The target was a PEP-CTERM sorting domain-containing protein from Sphaerotilaceae.

Target sequence: MKHRHLLAAGLLSLAGLTSAQAAVVNLAANGNWNDFLVGELLAVDGGLGWIDNSGEALSFSFTVAAGTVGRLTVVDAGFAGDVFSVVAKGVGLGNTSAVAVQGYAAAPDAGTDFDLALTTPAFSRGIYAFQAGTYSVSGLLVQSVLDDFGPLNSTVGALKLEVSAVPEPATVTLLLAGLGLAGAARRRRTQ

Starting nanobody binder, numbered sequentially along the chain: QVQLVESGGGLVQPGGSLRLSCAASGFAFMIFDMNWVRQPPGKGLEWVSGISGRDGTTTYADSVEGRFTIIRDNDKKMVYLQMTSLKTEDTAVYYCARYINLSSRETDGHEGQGTQVTVSS

The two are predicted to dock like this:
């Protein structure tokens, strides 16, 4: 139990000051997956937030350059059936897609194959748009795969960032005129 | 793509020592409890030892407690079994496995090919 080990508490008090450190990973806009974990008992500070391999709370920072738009893709992996809430700059962006609650014995298992997870409907995913700016993104497990005793509260997921140029105003005007309501509907749907 | 690869077995005399290794890939190793199981000649699988991914708690079968030590390295995604004071009844194929719950000892991962340990004079 943590309290037995905290009887060397003078040293852990000093370590406790250092353990308030959150981990930050800088996301490159290169479309490569960056993983995160959830582990209720592994998290240094407890809870169901995203953590790194050391159990430290984990966030992802990135910049979307002027003249570009960012697309962040978040995907559940490991056993299917988990859902995340996603937060940027302290503002909720919504949950990843709704999926059925699964028991771990029957759930599809993608391991760390995030591309497989993204193409398999049982795995929850979210796609979030970002205008030019600097962001910090984190998440929280809000639906868990079940074991024999209830929520497993342990999983793996990943996210990736892609950016594209904002079209010139004349090109955007031409596309909107040609496509009618399609672009507006798509923008509303990404929220 | 989940893989577990065992190694380090061999022929030893009674009282000898071996260290088995298990290399894991294709899954989020840290969040899984890991175990060693063995299959003695002509017998079914028997559980040997487990180590929690959550807090590092170790457990052992009565027949090996005090002689075997299970170790995990989350950074390298490795599990080890340090065996000492080996007995002829420890002769078996040893397998590494993952499982969700240490107390159930139920595996849901891919067992590898195993590694043969033979304890003989």
């Amino acid at each position: 139990m943590k309290h037995r080990h905290l009887l060397a508490a003078g040293l852990l008090s000093l370590a406790g000051l250092t353990s308030a450190q959150a981990a930050v990973v800088n996301l490159a806009a290169n479309g490569n997956w960056n993983d995160f974990l959830v582990g209720e008992l592994l998290a240094v500070d407890g809870g169901l937030g995203w953590i790194d391999n050391s159990g430290e709370a984990l966030s992802f920072s990135f910049t979307v350059a002027a003249g570009t738009v960012g697309r962040l893709t978040v995907v559940d992996a490991g056993f299917a059936g988990d859902v995340f809430s996603v937060v940027a700059k302290g503002v909720g962006l919504g949950n990843t897609s709704a999926v059925a609650v699964q028991g771990y014995a029957a759930a599809p298992d993608a391991g760390t194959d995030f591309d497989l997870a993204l193409t398999t409907p049982a795995f929850s995913r979210g796609i979030y748009a970002f205008q030019a700016g600097t962001y910090s993104v984190s998440g929280l497990l809000v639906q868990s795969v079940l074991d024999d005793f209830g929520p497993l509260n342990s999983t793996v997921g990943a996210l990736k960032l892609e950016v594209s140029a904002v079209p010139e105003p004349a090109t955007v005007t031409l596309l909107l005129a040609g496509l009618g309501l399609a672009g507006a509907a798509r923008r509303r749907r990404t929220q | 793509q989940v893989q577990l690869v065992e190694s380090g077995g061999g022929l030893v005399q009674p009282g000898g020592s071996l260290r088995l290794s298990c290399a894991a890939s294709g899954f989020a190793f840290m969040i899984f409890d890991m175990n060693w199981v063995r299959q003695p000649p002509g017998k079914g699988l028997e559980w040997v030892s487990g180590i929690s991914g959550r807090d590092g708690t170790t457990t052992y079968a009565d027949s090996v407690e005090g002689r075997f030590t299970i170790i995990r390295d989350n950074d390298k995604k490795m599990v080890y079994l340090q065996m000492t004071s080996l007995k002829t009844e420890d002769t078996a194929v040893y397998y590494c496995a993952r499982y969700i719950n240490l107390s159930s000892r139920e595996t849901d991962g891919h067992e590898g090919q195993g590694t043969q340990v033979t304890v003989s004079s």

All structures and binding effects described here were computed, and none was measured.

## Design 1: G26L and R54L

Together, the binder mutations G26L and R54L were predicted to leave binding about unchanged. In a shifted pose, L54 contacted target L41 and L42, whereas arginine had reached only L41. L26 kept the main-chain hydrogen bond to the backbone of target T112 but lost glycine's other bond to that residue. Gain and loss may have cancelled, and the start remained the parent sequence.

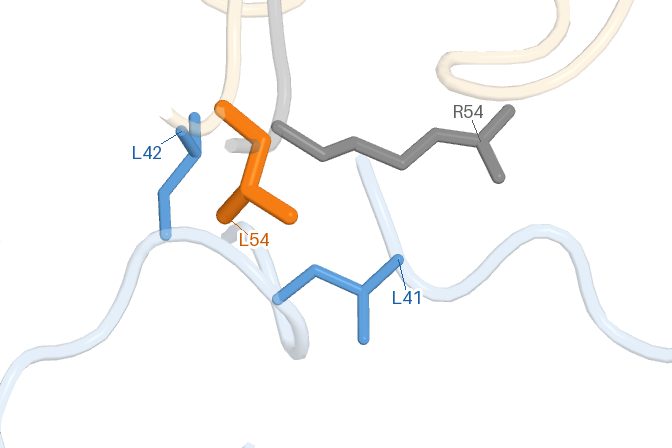
R54L beside target L41 and L42, with the old side chain gray, the new one orange and target residues blue. Each close-up shows one of several predicted models, with close polar atoms joined by dashes; the text goes by what most predictions agree on, which may be fewer bonds.

## Design 2: R98Y and E106S

R98Y with E106S was predicted to weaken binding greatly, and the binder could not be placed reliably. R98 had formed a salt bridge with target D109, while E106 only grazed target Y104, so losing the charge pair was the likelier cause.

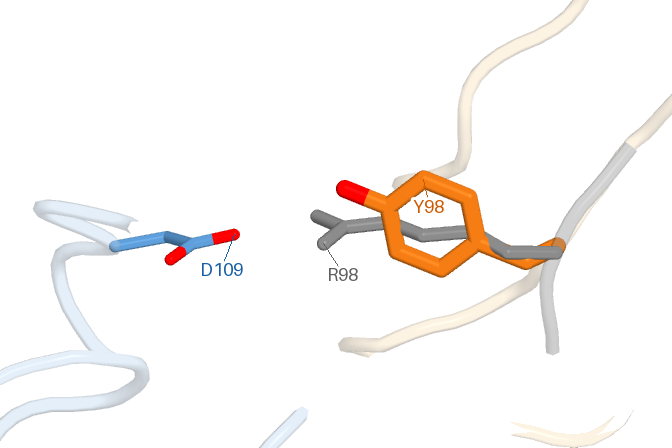
R98Y overlaid on the parent pose, near target D109.

## Design 3: R54F

R54F was predicted to stabilize the complex and entered the parent sequence. Phenylalanine kept arginine's contact with target L41 and added L42, plausibly because a nonpolar ring suits these leucines better than a charged group. Leucine had made the same contacts in design 1, where G26L may have masked a benefit.

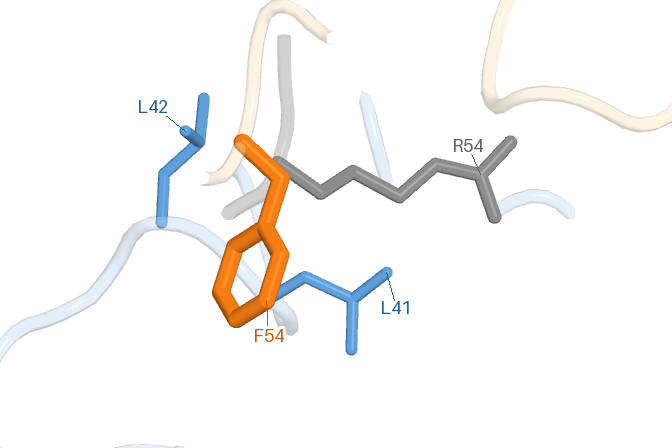
R54F with target L41 and L42.

## Design 4: I31V and I100N

Combining I31V and I100N sharply destabilized the predicted complex, leaving no dependable pose. I31 had rested against target L37, L42 and T155, and I100 against target F79, Y104 and L152. Shortening one side chain or making the other polar could each have spoiled hydrophobic packing.

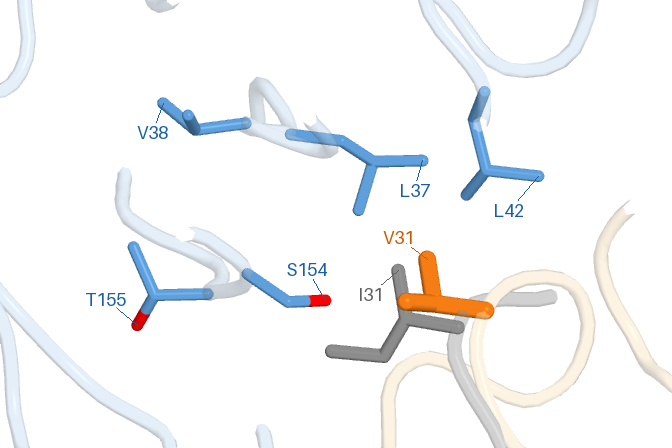
I31V overlaid on the parent pose, near target L37, L42 and T155.

## Design 5: M30S

M30S alone was predicted to weaken binding severely. Methionine had lain across target L37, L42 and N53, and with serine the binder's placement became uncertain. A short, polar side chain probably could not cover these leucines.

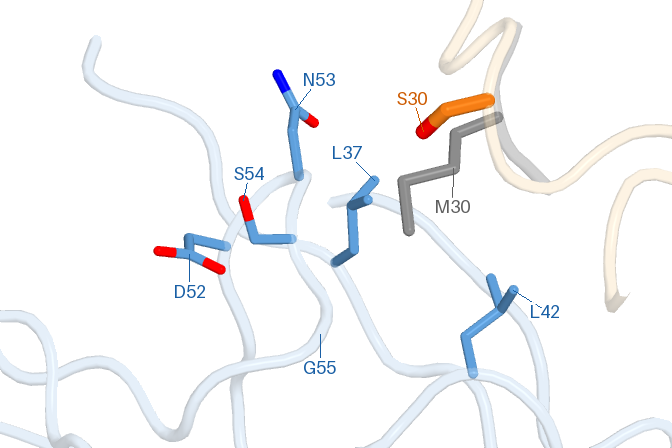
M30S overlaid on the parent pose, near target L37, L42 and N53.

## Design 6: I31F and F32L

With I31F and F32L, predicted binding was far weaker and no reliable arrangement emerged. In the parent, I31 met target L37, L42 and T155, and F32 met target F79. Both replacements were hydrophobic, suggesting that shape also mattered at one or both positions.

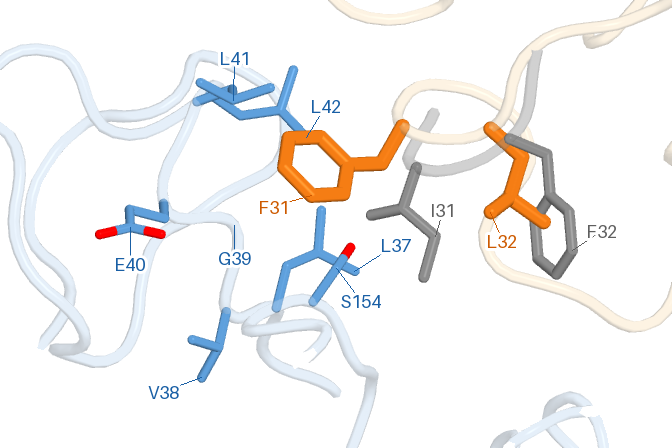
I31F and F32L overlaid on the parent pose, near target L37 and L42.

## Design 7: G26H and F32Y

G26H plus F32Y was predicted to destabilize the complex greatly, and its geometry was unresolved. Histidine may have disturbed the hydrogen bonding of G26 to target T112, or tyrosine's hydroxyl may have been poorly accommodated near target F79.

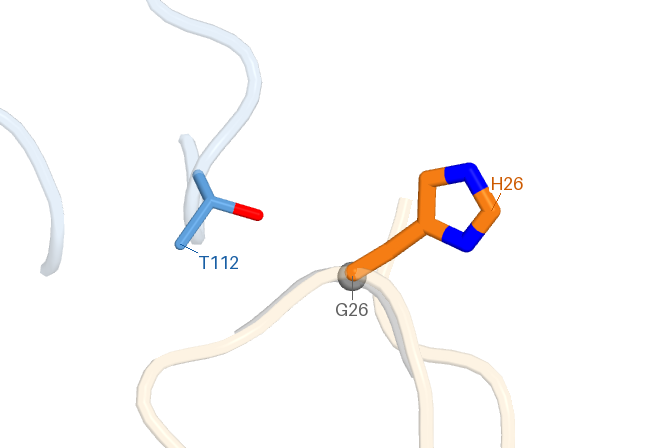
G26H overlaid on the parent pose, near target T112.

## Design 8: A28L and M30N

A28L and M30N together weakened predicted binding substantially, with no trustworthy pose. A28 had sat against target V156, where leucine may have been too bulky. Alternatively, polar asparagine may have failed to replace M30 against target L37, L42 and N53, as seemed true of serine.

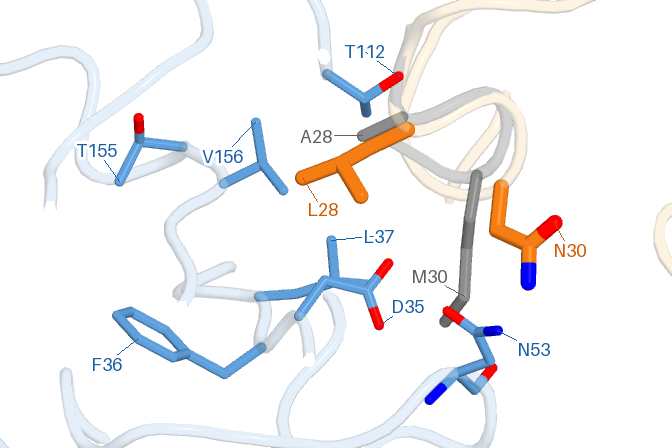
A28L and M30N overlaid on the parent pose, near target L37, N53 and V156.

## Design 9: S103R and E106G

S103R with E106G was predicted to strengthen binding, and both were carried forward. S103 had lightly brushed target Y104, D147, D148 and F149; in a shifted pose, R103 brushed D147 and F149. Position 106 made no consistent contact before or after. A more positive binder may have suited the nearby aspartates, but these faint contacts did not explain the gain.

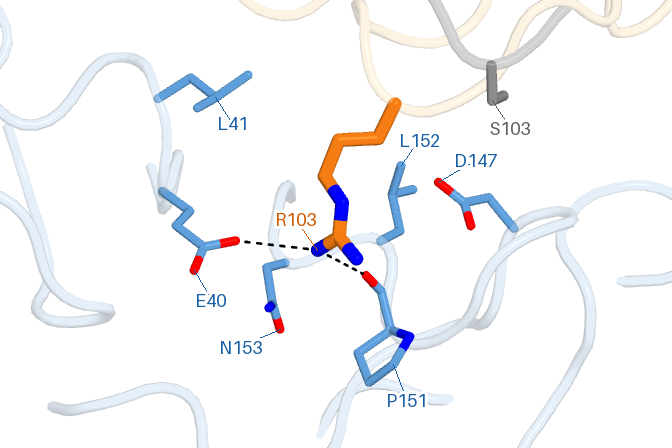
S103R near target D147, with the parent binder overlaid on the new pose.

## Design 10: I31Q

I31Q was predicted to destabilize the complex severely, and no binding mode could be assigned with confidence. Glutamine's polar amide was probably a poor substitute for isoleucine's branched hydrocarbon against target L37, L42 and T155.

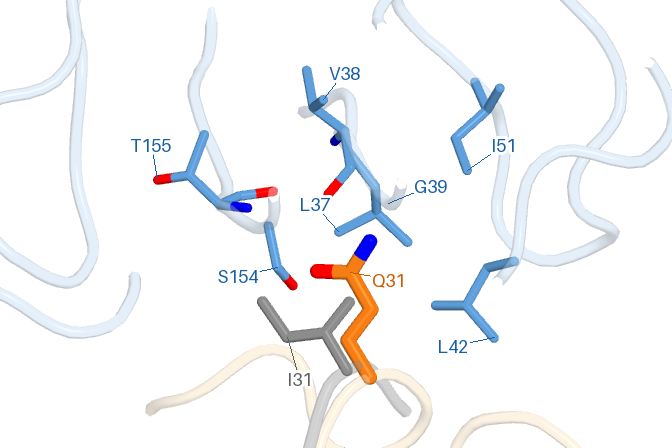
I31Q overlaid on the parent pose, near target L37, L42 and T155.

## Design 11: I31Y and H110Y

Pairing I31Y with H110Y made predicted binding much weaker and the pose uncertain. H110 had made only glancing contact with target D109. The likelier problem was a large ring replacing I31 against target L37, L42 and T155, although the mutations were not separated.

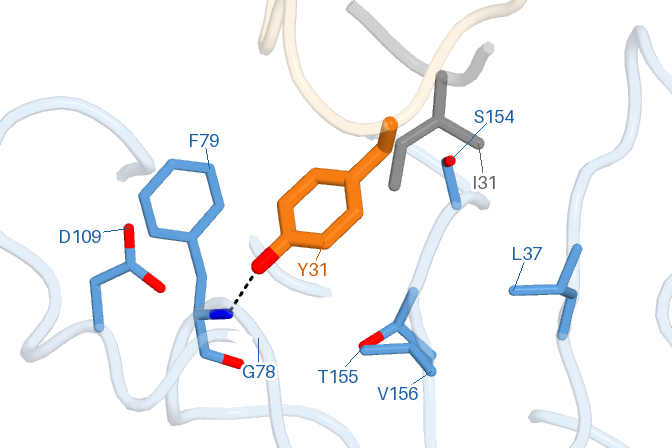
I31Y with target L37, F79 and T155.

## Design 12: F32V

On its own, F32V was predicted to weaken binding greatly, leaving the binder without a well-defined position. Valine presumably lacked the reach and flat aromatic surface that F32 had presented to target F79.

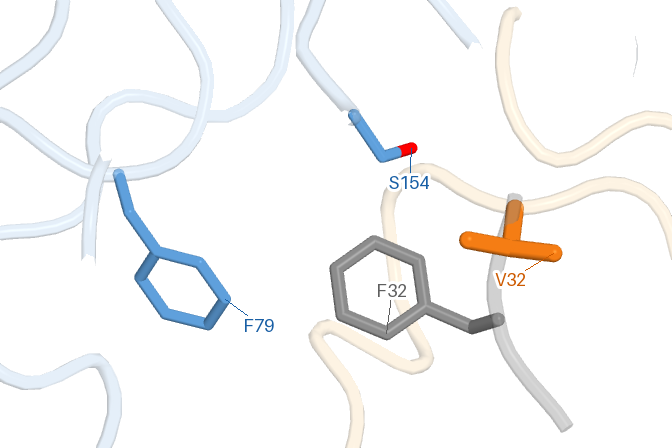
F32V with target F79 and S154.

## Design 13: F32Y and R98G

F32Y with R98G strongly destabilized the modelled complex, and no credible pose remained. Glycine could not maintain the salt bridge to target D109, and tyrosine added a hydroxyl to the ring facing target F79. Either could have been responsible, as neither was tried alone.

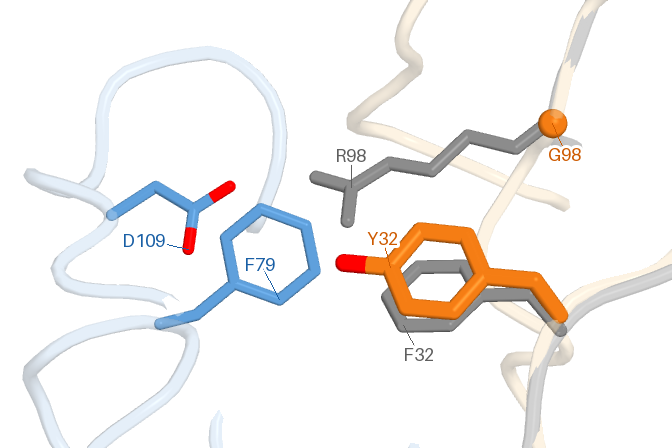
R98G and F32Y overlaid on the parent pose, near target F79 and D109.

## Design 14: I100P and D108L

I100P and D108L were predicted to stabilize the complex, and both joined the parent sequence. Proline preserved isoleucine's contacts with target Y104 and L152. D108 had touched target Y104 but lay close to the like-charged target D109, whereas L108 had no persistent contact. Relief of that repulsion may have helped, though neither mutation was isolated. Elsewhere, binder I31 lost contact with target L42.

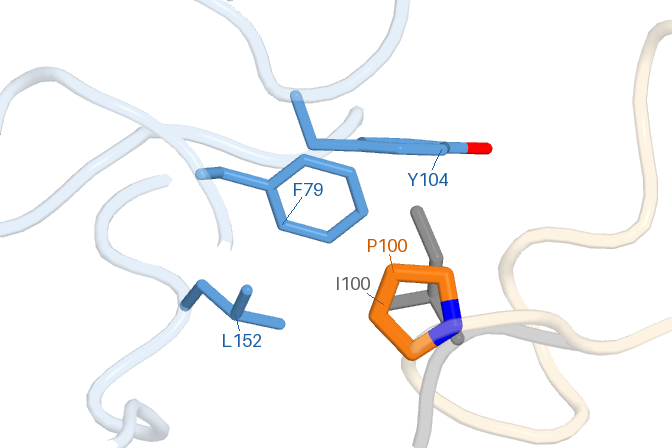
I100P with target F79, Y104 and L152.

## Design 15: I31R

I31R weakened predicted binding drastically, and the binder's orientation was left in doubt. I31 had still contacted target L37 and T155, a site probably unable to accommodate a long, charged side chain.

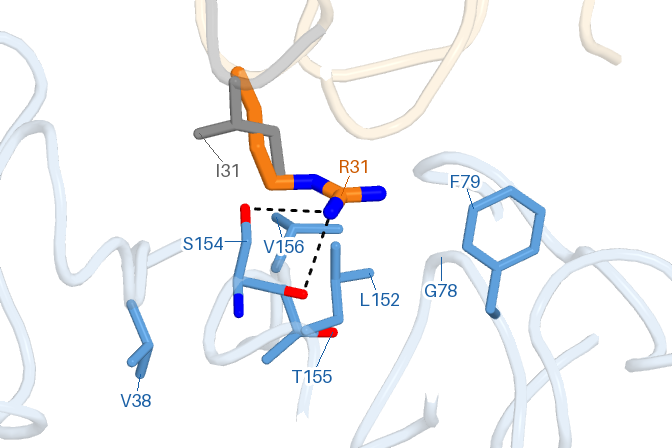
I31R with target V38, F79 and T155.

## Design 16: A28N and I31S

A28N with I31S was predicted to destabilize the complex greatly. The binder adopted a different pose, in which N28 lost alanine's contact with target V156, and S31 left target L37 and T155 to hydrogen-bond through its backbone with T112. These polar bonds apparently did not compensate for the lost packing.

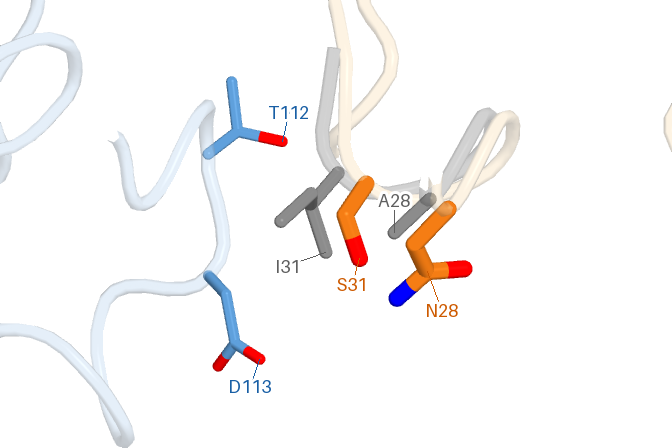
I31S and A28N near target T112 and D113, with the parent binder overlaid on the new pose.

## Design 17: G26T and P100V

G26T plus P100V was predicted to weaken binding. V100 added target F79 to proline's contacts with Y104 and L152, and binder I31 regained target L42. However, T26 kept only the bond to the backbone of target T112, as L26 had. That reduced hydrogen bonding, or the loss of proline's rigidity, may have outweighed the added packing.

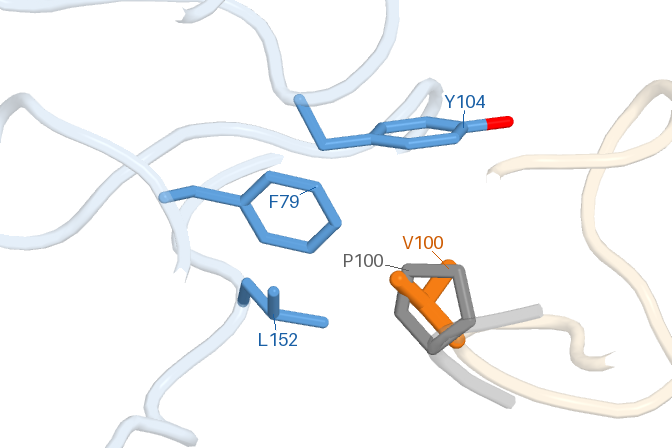
P100V with target F79, Y104 and L152.

## Design 18: S104Y

S104Y left predicted binding essentially unchanged and was not retained. The binder's serine had rested against target Y104, whereas its replacement only skimmed target D148 and F149, suggesting that the original contact was dispensable.

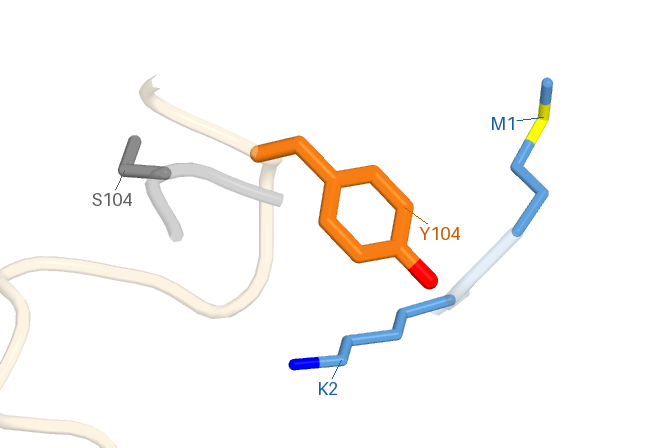
Binder S104Y with target M1 and K2.

## What the predictions favored

Design 14 was the best overall. It carried R54F, I100P, S103R, E106G and D108L, and was predicted to bind far more strongly than the start.

Final sequence: QVQLVESGGGLVQPGGSLRLSCAASGFAFMIFDMNWVRQPPGKGLEWVSGISGFDGTTTYADSVEGRFTIIRDNDKKMVYLQMTSLKTEDTAVYYCARYPNLRSRGTLGHEGQGTQVTVSS

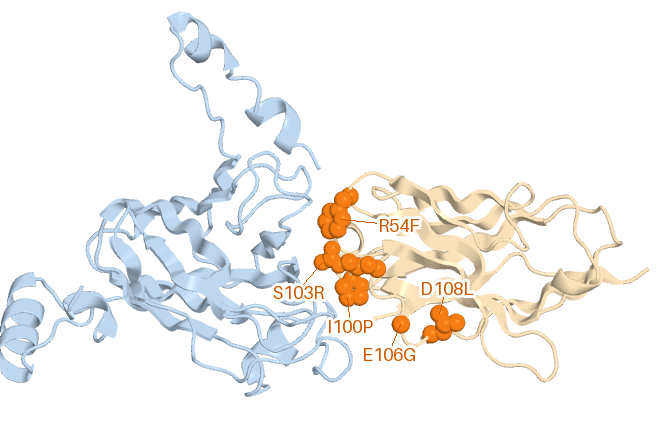
The final complex, with the target pale blue, the binder pale orange and side chains that differ from the start as orange spheres.

In this confidently modelled interface, the predictions favored a closely fitted hydrophobic core on the binder: long, nonpolar M30 against target L37, L42 and N53, branched I31 against target L37 and T155, and aromatic F32 against target F79. Single mutations supported each of these, as well as a nonpolar ring at position 54, which finally contacted target L41.

Paired mutations gave less direct support for glycine at 26 bonding to target T112, a small residue at 28 against target V156, and a nonpolar residue such as proline at 100 against target Y104 and L152. Target aspartates were matched by arginines. Binder R98 paired with D109, and in the final model R103 formed a salt bridge with D147 while lying against target F149. Binder N101 also hydrogen-bonded to D147.

The predictions argued against short or polar replacements at 30, polar or charged ones at 31, and valine at 32. More tentatively, they disfavored aromatic bulk at 31, removal of R98, and an acidic binder residue near target D109.